# A minibinder for Cu-Zn superoxide dismutase

How do you grip a surface that offers as much backbone as side chain? This site on an animal Cu-Zn superoxide dismutase consists largely of strands rich in glycine, valine and isoleucine, so a partner must satisfy polar backbone groups while covering the greasy patches between them. Every structure and outcome here is computed, and none is measured.

The target sequence: MLVRSSYFAYKDLRRYRALAQNPYAQVQVHGNVTGLSPGRHGFHVHRFGDLTGGCKSAAAHYNPANADHGAPSDDIRHIGDLGNIEADVNGVALFSFYDRLLALEGPQNIIGRAVVVHEREDDLGRTTHPDSRSTGNAGGRLGCGVIGIAPY

The starting binder, 64 residues long: MSEREIVRVVISSDEGATKRREEIDPETGIRRLTRTYEDDGRTYIYEFEFEDGITIDITITLRR

The predicted pose of the binder on its target:
């Protein structure tokens, strides 16, 4: 029990700030991907959670604003532009990051869409390759999965 | 009592799945997995596809 002022207890103040100004309302992504070639691999949310024709059925990066491809930190990027994951010498990529544009609620919700791991490095829209501004020239799709609600 | 709700989204895990089905394309070695989850009277069926030798385990969460 903590009471420091006439309008807030310590417990109530922390709860209020967490709900009203939630600086941790960003989506967090944790991952463990194995079997990769060492180095960087493009990692994106794609538009459809449709795998009826394999990972290609997920179509392009999730891009509701019709923006150019970019890095996660860029002002101009696809909603699904999560940059690269990095595999160590054993082919294992372990990662944890927050993203400011991903949403699990509302109209730009990524639930029901797909995550795709790519064969090559995403150039983050920063090269002269014809595909740089669309796919980051990350190549084929090594694996994918529907983004769905699961128990925890 | 009033903690932020955590929404967990898992795209490649058997954790919590009530049913698992795997098919392997004999020509390519590509693995296609279907996992079934039960939650609040609803059934969710999710599909996954991996190149041979690839594993992907990703958890996406929102804390609010």
């Amino acid at each position: 029990m903590l009471v420091r002022s006439s309008y807030f207890a310590y417990k109530d103040l922390r709860r209020y700030r967490a709900l009203a100004q939630n600086p941790y309302a960003q989506v967090q992504v944790h991952g463990n991907v194995t079997g990769l070639s060492p180095g960087r691999h493009g990692f994106h949310v794609h538009r459809f959670g449709d795998l009826t024709g394999g990972c290609k059925s997920a179509a392009a990066h999730y891009n509701p604003a019709n923006a150019d491809h970019g890095a996660p930190s860029d002002d101009i990027r696809h909603i699904g532009d999560l940059g690269n994951i990095e595999a160590d010498v054993n082919g294992v990529a372990l990662f944890s990051f927050y993203d400011r544009l991903l949403a699990l609620e509302g109209p730009q919700n990524i639930i029901g869409r797909a995550v795709v791991v790519h064969e090559r490095e995403d150039d983050l829209g920063r090269t002269t390759h014809p595909d740089s501004r669309s796919t980051g020239n990350a190549g084929g799709r090594l694996g994918c999965g529907v983004i769905g609600i699961a128990p925890y | 009592m009033s903690e932020r709700e955590i929404v967990r989204v898992v795209i490649s895990s058997d954790e919590g799945a009530t049913k698992r089905r795997e098919e392997i394309d004999p020509e390519t070695g590509i693995r296609r997995l279907t996992r079934t989850y039960e939650d609040d009277g609803r059934t969710y069926i999710y599909e996954f596809e991996f190149e041979d030798g690839i594993t992907i385990d990703i958890t996406i969460t929102l804390r609010r």

Each mutant is made from the best binder so far, the template, and compared with it.

Mutant 1. We change arginine 8 to alanine and isoleucine 11 to arginine, both in the binder's first strand. Predicted affinity rises sharply. Position 8 leaves target Tyr152 for Ile111, while position 11 gives up target Val115, Gly145 and Ile147. Binder Ile6 moves onto target Leu104 and Glu105, and binder Val7 gains a backbone hydrogen bond with target Ala150. The strand seems to slide by one residue into a better fit, though we cannot credit either mutation alone. Both enter the template.

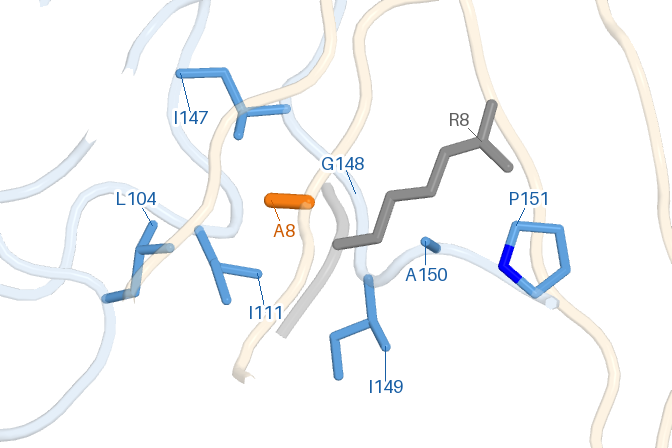
Arginine 8 to alanine, with the old side chain gray, the new one orange, and target residues including Leu104, Ile111 and Ala150 blue. In every panel, a dashed line is a polar contact in that particular model; the text goes by what most predictions agree on, which may be fewer bonds.

Mutant 2. In the fifth strand, we take leucine 62 to glutamine. The mutant underperforms in silico. Leucine lies against target Ala25, Val27, Leu104 and Glu105. Glutamine stays against Val27 and Leu104, loses Ala25, and hydrogen-bonds to Glu105 and the Leu104 backbone. That trade does not clearly explain the decline. We keep leucine.

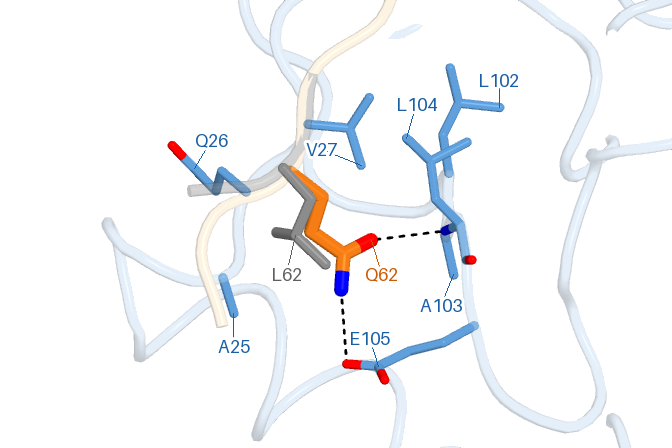
Leucine 62 to glutamine, beside target Ala25, Val27, Leu104 and Glu105.

Mutant 3. Changing phenylalanine 50 to leucine, in the fourth strand, makes the modelled interaction much stronger. The ring only grazes target Leu142, Gly143 and Cys144, whereas leucine settles onto Gly143, and binder Ile54 gains contact with target Leu142. Glycine leaves its backbone open to close approach, and leucine's shape probably suits that spot better than a rigid ring. We carry it forward.

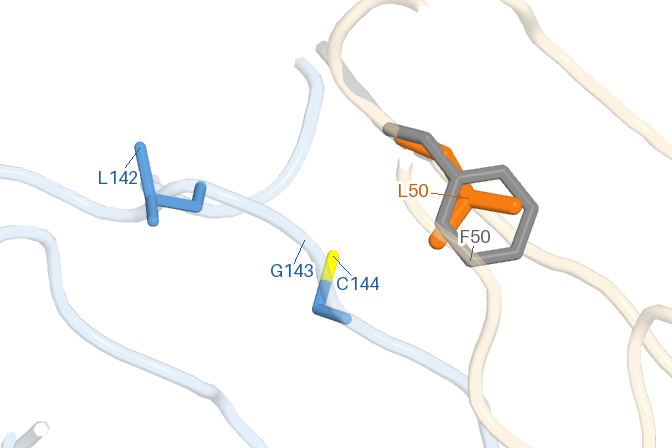
Phenylalanine 50 to leucine, with target Leu142, Gly143 and Cys144.

Mutant 4. We pair glutamate 47 to asparagine, in the fourth strand, with threonine 61 to lysine, in the fifth. This mutant is predicted to bind more weakly. The respective backbone bonds to target Val146 and Gln28 survive, but binder Leu62 loses target Val27, Leu104 and Glu105. That loss may outweigh new contacts with target Val29 and Gln26. We cannot apportion the blame, and neither mutation stays.

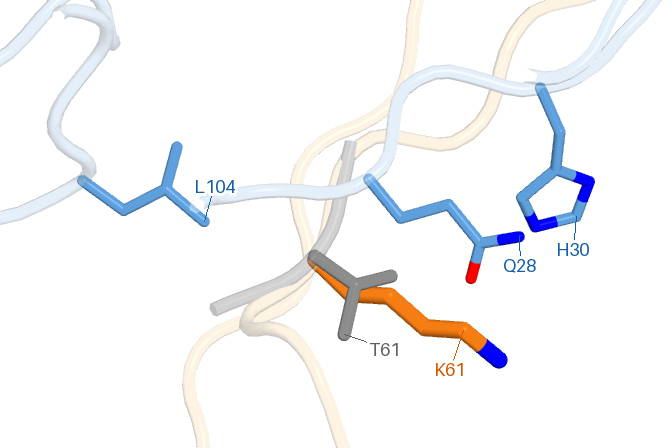
Threonine 61 to lysine, with target Gln28, His30 and Leu104.

Mutant 5. Now isoleucine 54 to valine, in a loop, accompanies threonine 61 to serine. Predicted affinity holds steady. The shorter valine loosens its contact with target Gly35 and Leu142, while serine preserves the backbone bond to target Gln28, which needs no particular side chain. The template stands.

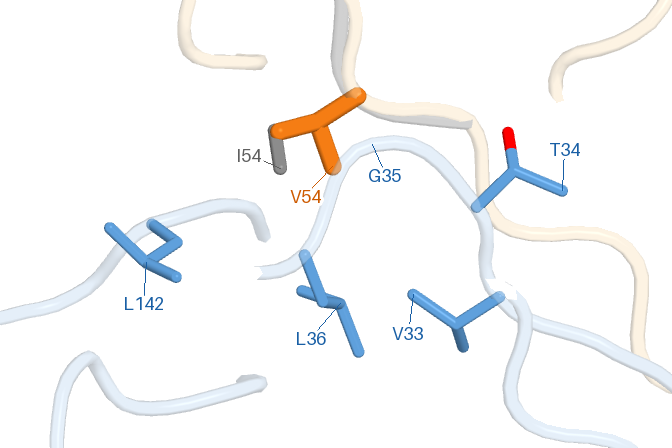
Isoleucine 54 to valine, near target Gly35, Leu36 and Leu142.

Mutant 6. We try leucine 62 to glutamine on the present template, and the two perform about equally in silico. Glutamine again exchanges some packing for hydrogen bonds to target Leu104 and Glu105. Its earlier cost may depend on the surrounding design, although the contacts do not show how. Leucine remains.

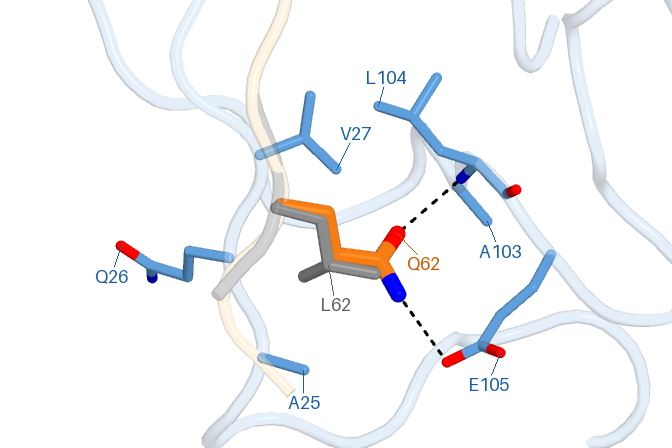
Leucine 62 to glutamine, among target Val27, Leu104 and Glu105.

Mutant 7. In the loop after the fourth strand, we change glutamate 51 to tryptophan. The modelled interaction is essentially unchanged. Tryptophan retains the packing and backbone bond with target Leu142 and adds a hydrogen bond to the backbone of target Arg141. Binder Leu50, however, comes off target Gly143, perhaps cancelling the gain. We keep glutamate.

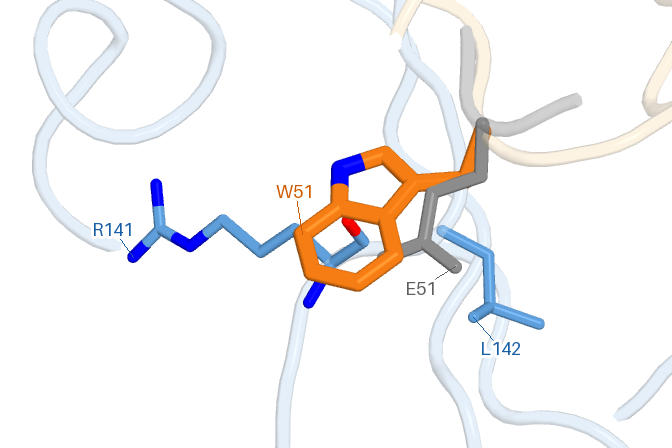
Glutamate 51 to tryptophan, beside target Arg141 and Leu142.

Mutant 8. Isoleucine 54 to valine, now alone, is predicted to bind about as tightly as the template. With one carbon fewer, the side chain merely brushes target Gly35 and Leu142, so close packing here seems to contribute little. Isoleucine stays.

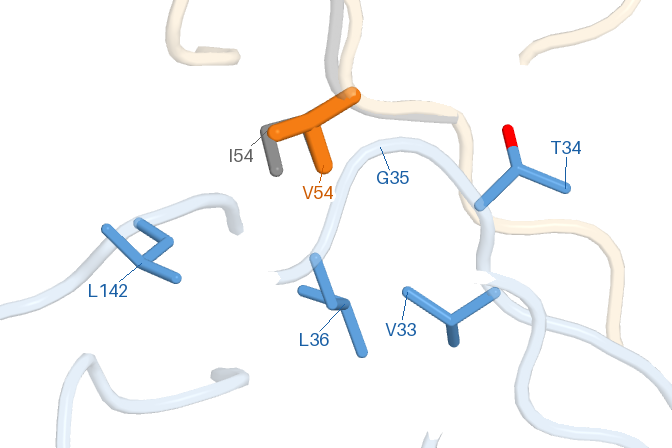
Isoleucine 54 to valine, with target Val33, Thr34, Gly35 and Leu142.

Mutant 9. Taking threonine 55 to glutamate, in the fifth strand, leaves predicted affinity about level. The side-chain hydrogen bond to target Thr34 disappears, and binder Ile56 loses target Val117 and Gly143. The backbone bond to Thr34 persists and may suffice to hold the strand. We retain threonine.

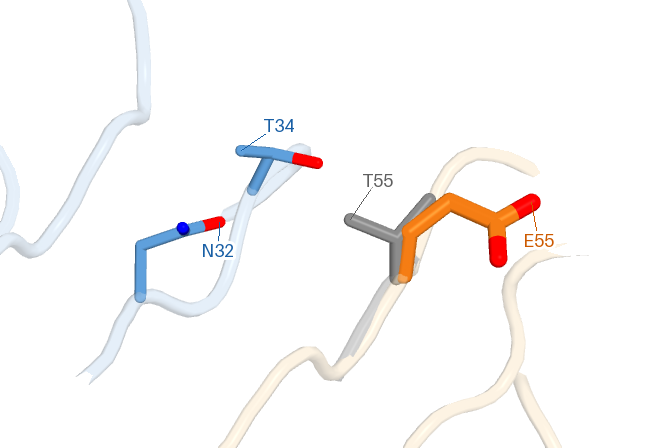
Threonine 55 to glutamate, next to target Asn32 and Thr34.

Mutant 10. We combine glutamate 49 to lysine, in the fourth strand, with leucine 62 to histidine. Predicted affinity falls steeply. Lysine keeps the backbone bond with target Cys144 but loses target Gly54 and the hydrogen bond to the Cys55 backbone. A carboxylate can accept such a bond, which lysine's charged amine cannot. Histidine loses target Ala25 and Glu105, and binder Arg32 drops its hydrogen bond to target Leu51. Either mutation could be responsible, and we discard both.

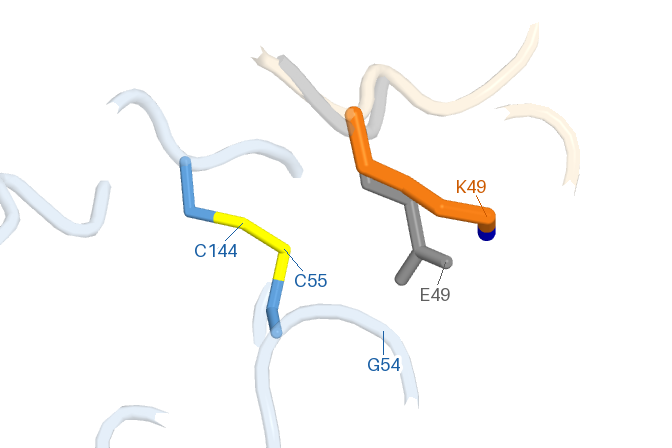
Glutamate 49 to lysine, with target Gly54, Cys55 and Cys144.

Mutant 11. We change valine 9 to serine and phenylalanine 48 to methionine, in the first and fourth strands. The mutant is predicted to bind more tightly. Serine keeps the backbone bond with target Gly148 but no longer rests on Ala150. Methionine covers target Cys144 as well as Gly145, possibly because a flexible chain follows that surface more easily. Binder Val7 and Arg11 also pick up target Tyr152. The two effects are not separated, and both mutations join the template.

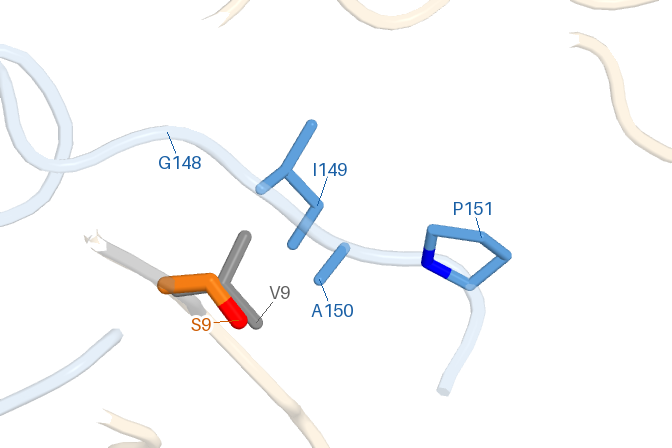
Valine 9 to serine, alongside target Gly148, Ile149, Ala150 and Pro151.

Mutant 12. With glutamate 47 to glutamine, the modelled interaction stays about as strong. The backbone bond to target Val146 holds, while both this residue and binder Arg32 stop leaning on target Leu51. Neither the charge nor that packing appears essential. The template is unchanged.

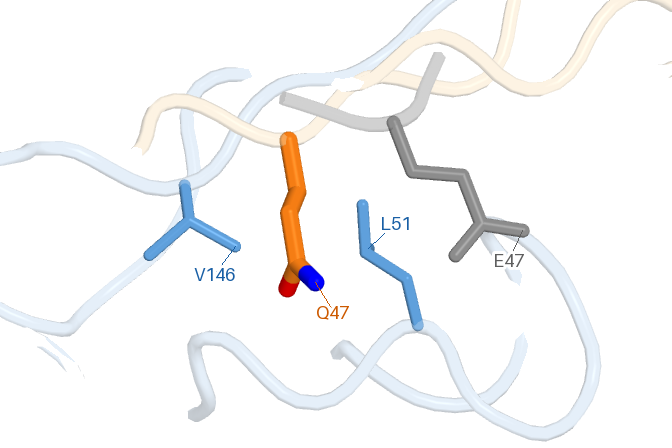
Glutamate 47 to glutamine, with target Leu51 and Val146.

Mutant 13. Valine 7 to isoleucine, in the first strand, comes with glycine 53 to asparagine, in a loop. The pair roughly matches the template in silico. Isoleucine meets target Ala150 and Tyr152 as valine does, and position 53 still only skims target Thr34 and Gly35. The added atoms seem to find little to do, and we adopt neither mutation.

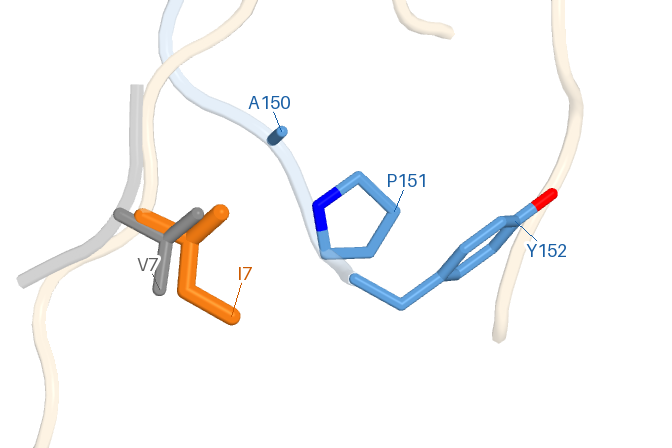
Valine 7 to isoleucine, near target Ala150, Pro151 and Tyr152.

Mutant 14. Within the fourth strand, we change tyrosine 44 to lysine and leucine 50 to valine. The modelled interaction gets much weaker. Tyrosine spreads across target Ile149, Ala150 and Pro151, whereas lysine scarcely reaches Ile149. Valine still touches target Gly143. Aromatic rings sit well against proline, so the lost ring is a plausible cause, but the shorter side chain at 50 may also matter. Both mutations are dropped.

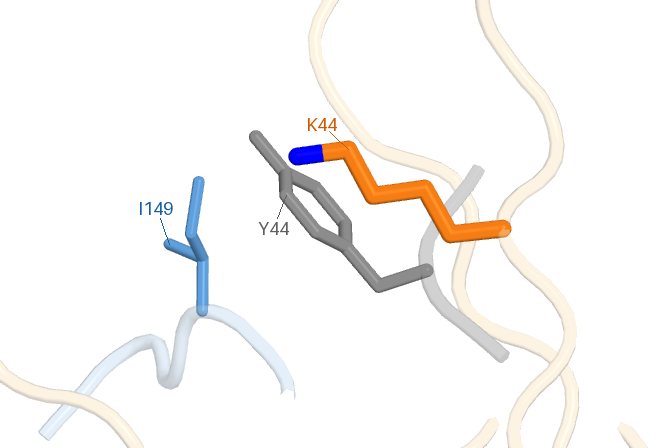
Tyrosine 44 to lysine beside target Ile149, with the old binder laid onto the new pose.

Mutant 15. After we change threonine 55 to serine, predicted affinity hardly moves. Serine preserves the hydroxyl, and with it the same backbone and side-chain bonding to target Thr34, so the methyl group looks dispensable. The template keeps threonine.

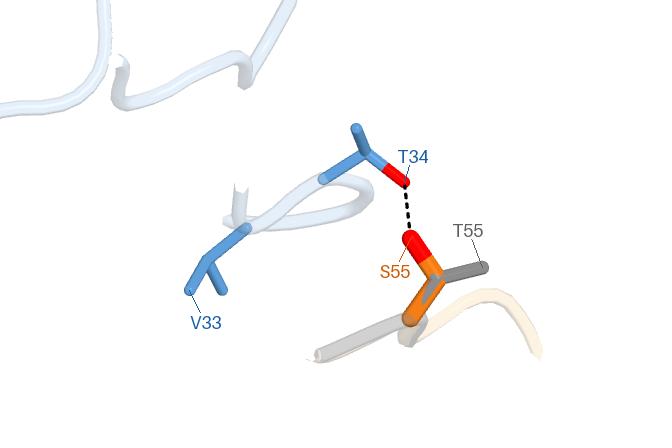
Threonine 55 to serine, with target Val33 and Thr34.

Mutant 16. We put leucine 62 to glutamine into this template, and predicted binding is about the same. Hydrogen bonds form to target Leu104 and Glu105, and binder Ala8 reaches Leu104, while binder Ile60 loses target Ile110 and Ile147. Gains and losses may balance. Leucine stays.

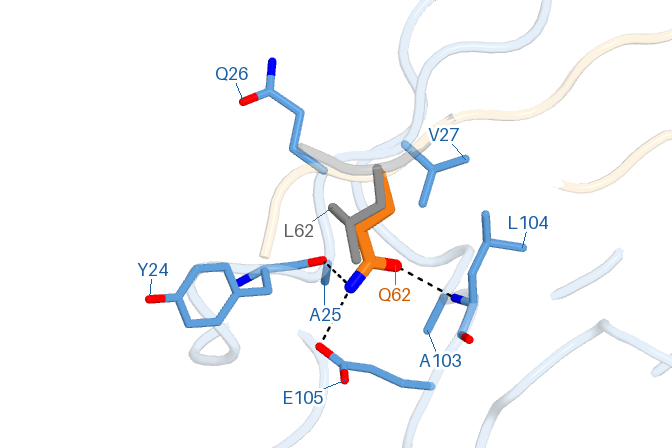
Leucine 62 to glutamine, with target Ala25, Val27, Leu104 and Glu105.

The best design overall is mutant 11, which is predicted to bind far more tightly than the start. It carries arginine 8 to alanine, valine 9 to serine, isoleucine 11 to arginine, phenylalanine 48 to methionine and phenylalanine 50 to leucine.

Its sequence: MSEREIVASVRSSDEGATKRREEIDPETGIRRLTRTYEDDGRTYIYEMELEDGITIDITITLRR

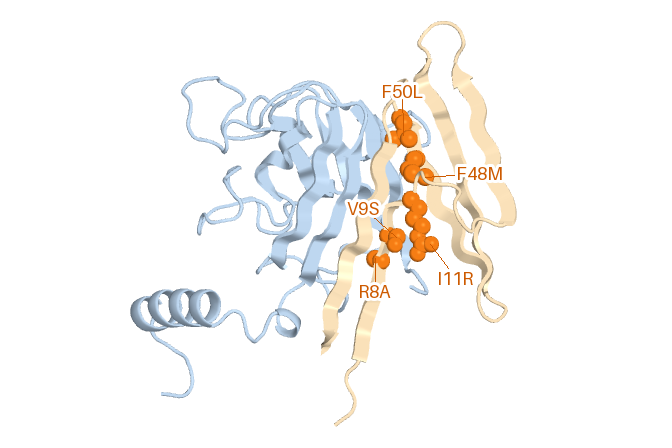
The final complex, with the target pale blue, the binder pale orange, and side chains that differ from the start as orange spheres.

So what does this target want? The predictions favor backbone pairing through the binder's first, fourth and fifth strands, with hydrophobic Val10, Ile56, Ile58 and Ile60 covering the target's nonpolar surface. Over the target's glycine-rich stretch they favor leucine at binder position 50, the only gain tied to a single mutation. Small Ala8 with Arg11, and flexible Met48 with Ser9, are supported as pairs.

They also favor keeping the binder's aromatic Tyr44 and hydrogen-bond-accepting Glu49, although that evidence comes from double mutants. Nothing tried at binder position 62 beats leucine, while positions 51, 54 and 55 tolerate the changes made. The things to avoid are phenylalanine at 50 and three combinations in the binder: Lys44 with Val50, Lys49 with His62, and Asn47 with Lys61. An extra side-chain hydrogen bond does not by itself raise predicted affinity here.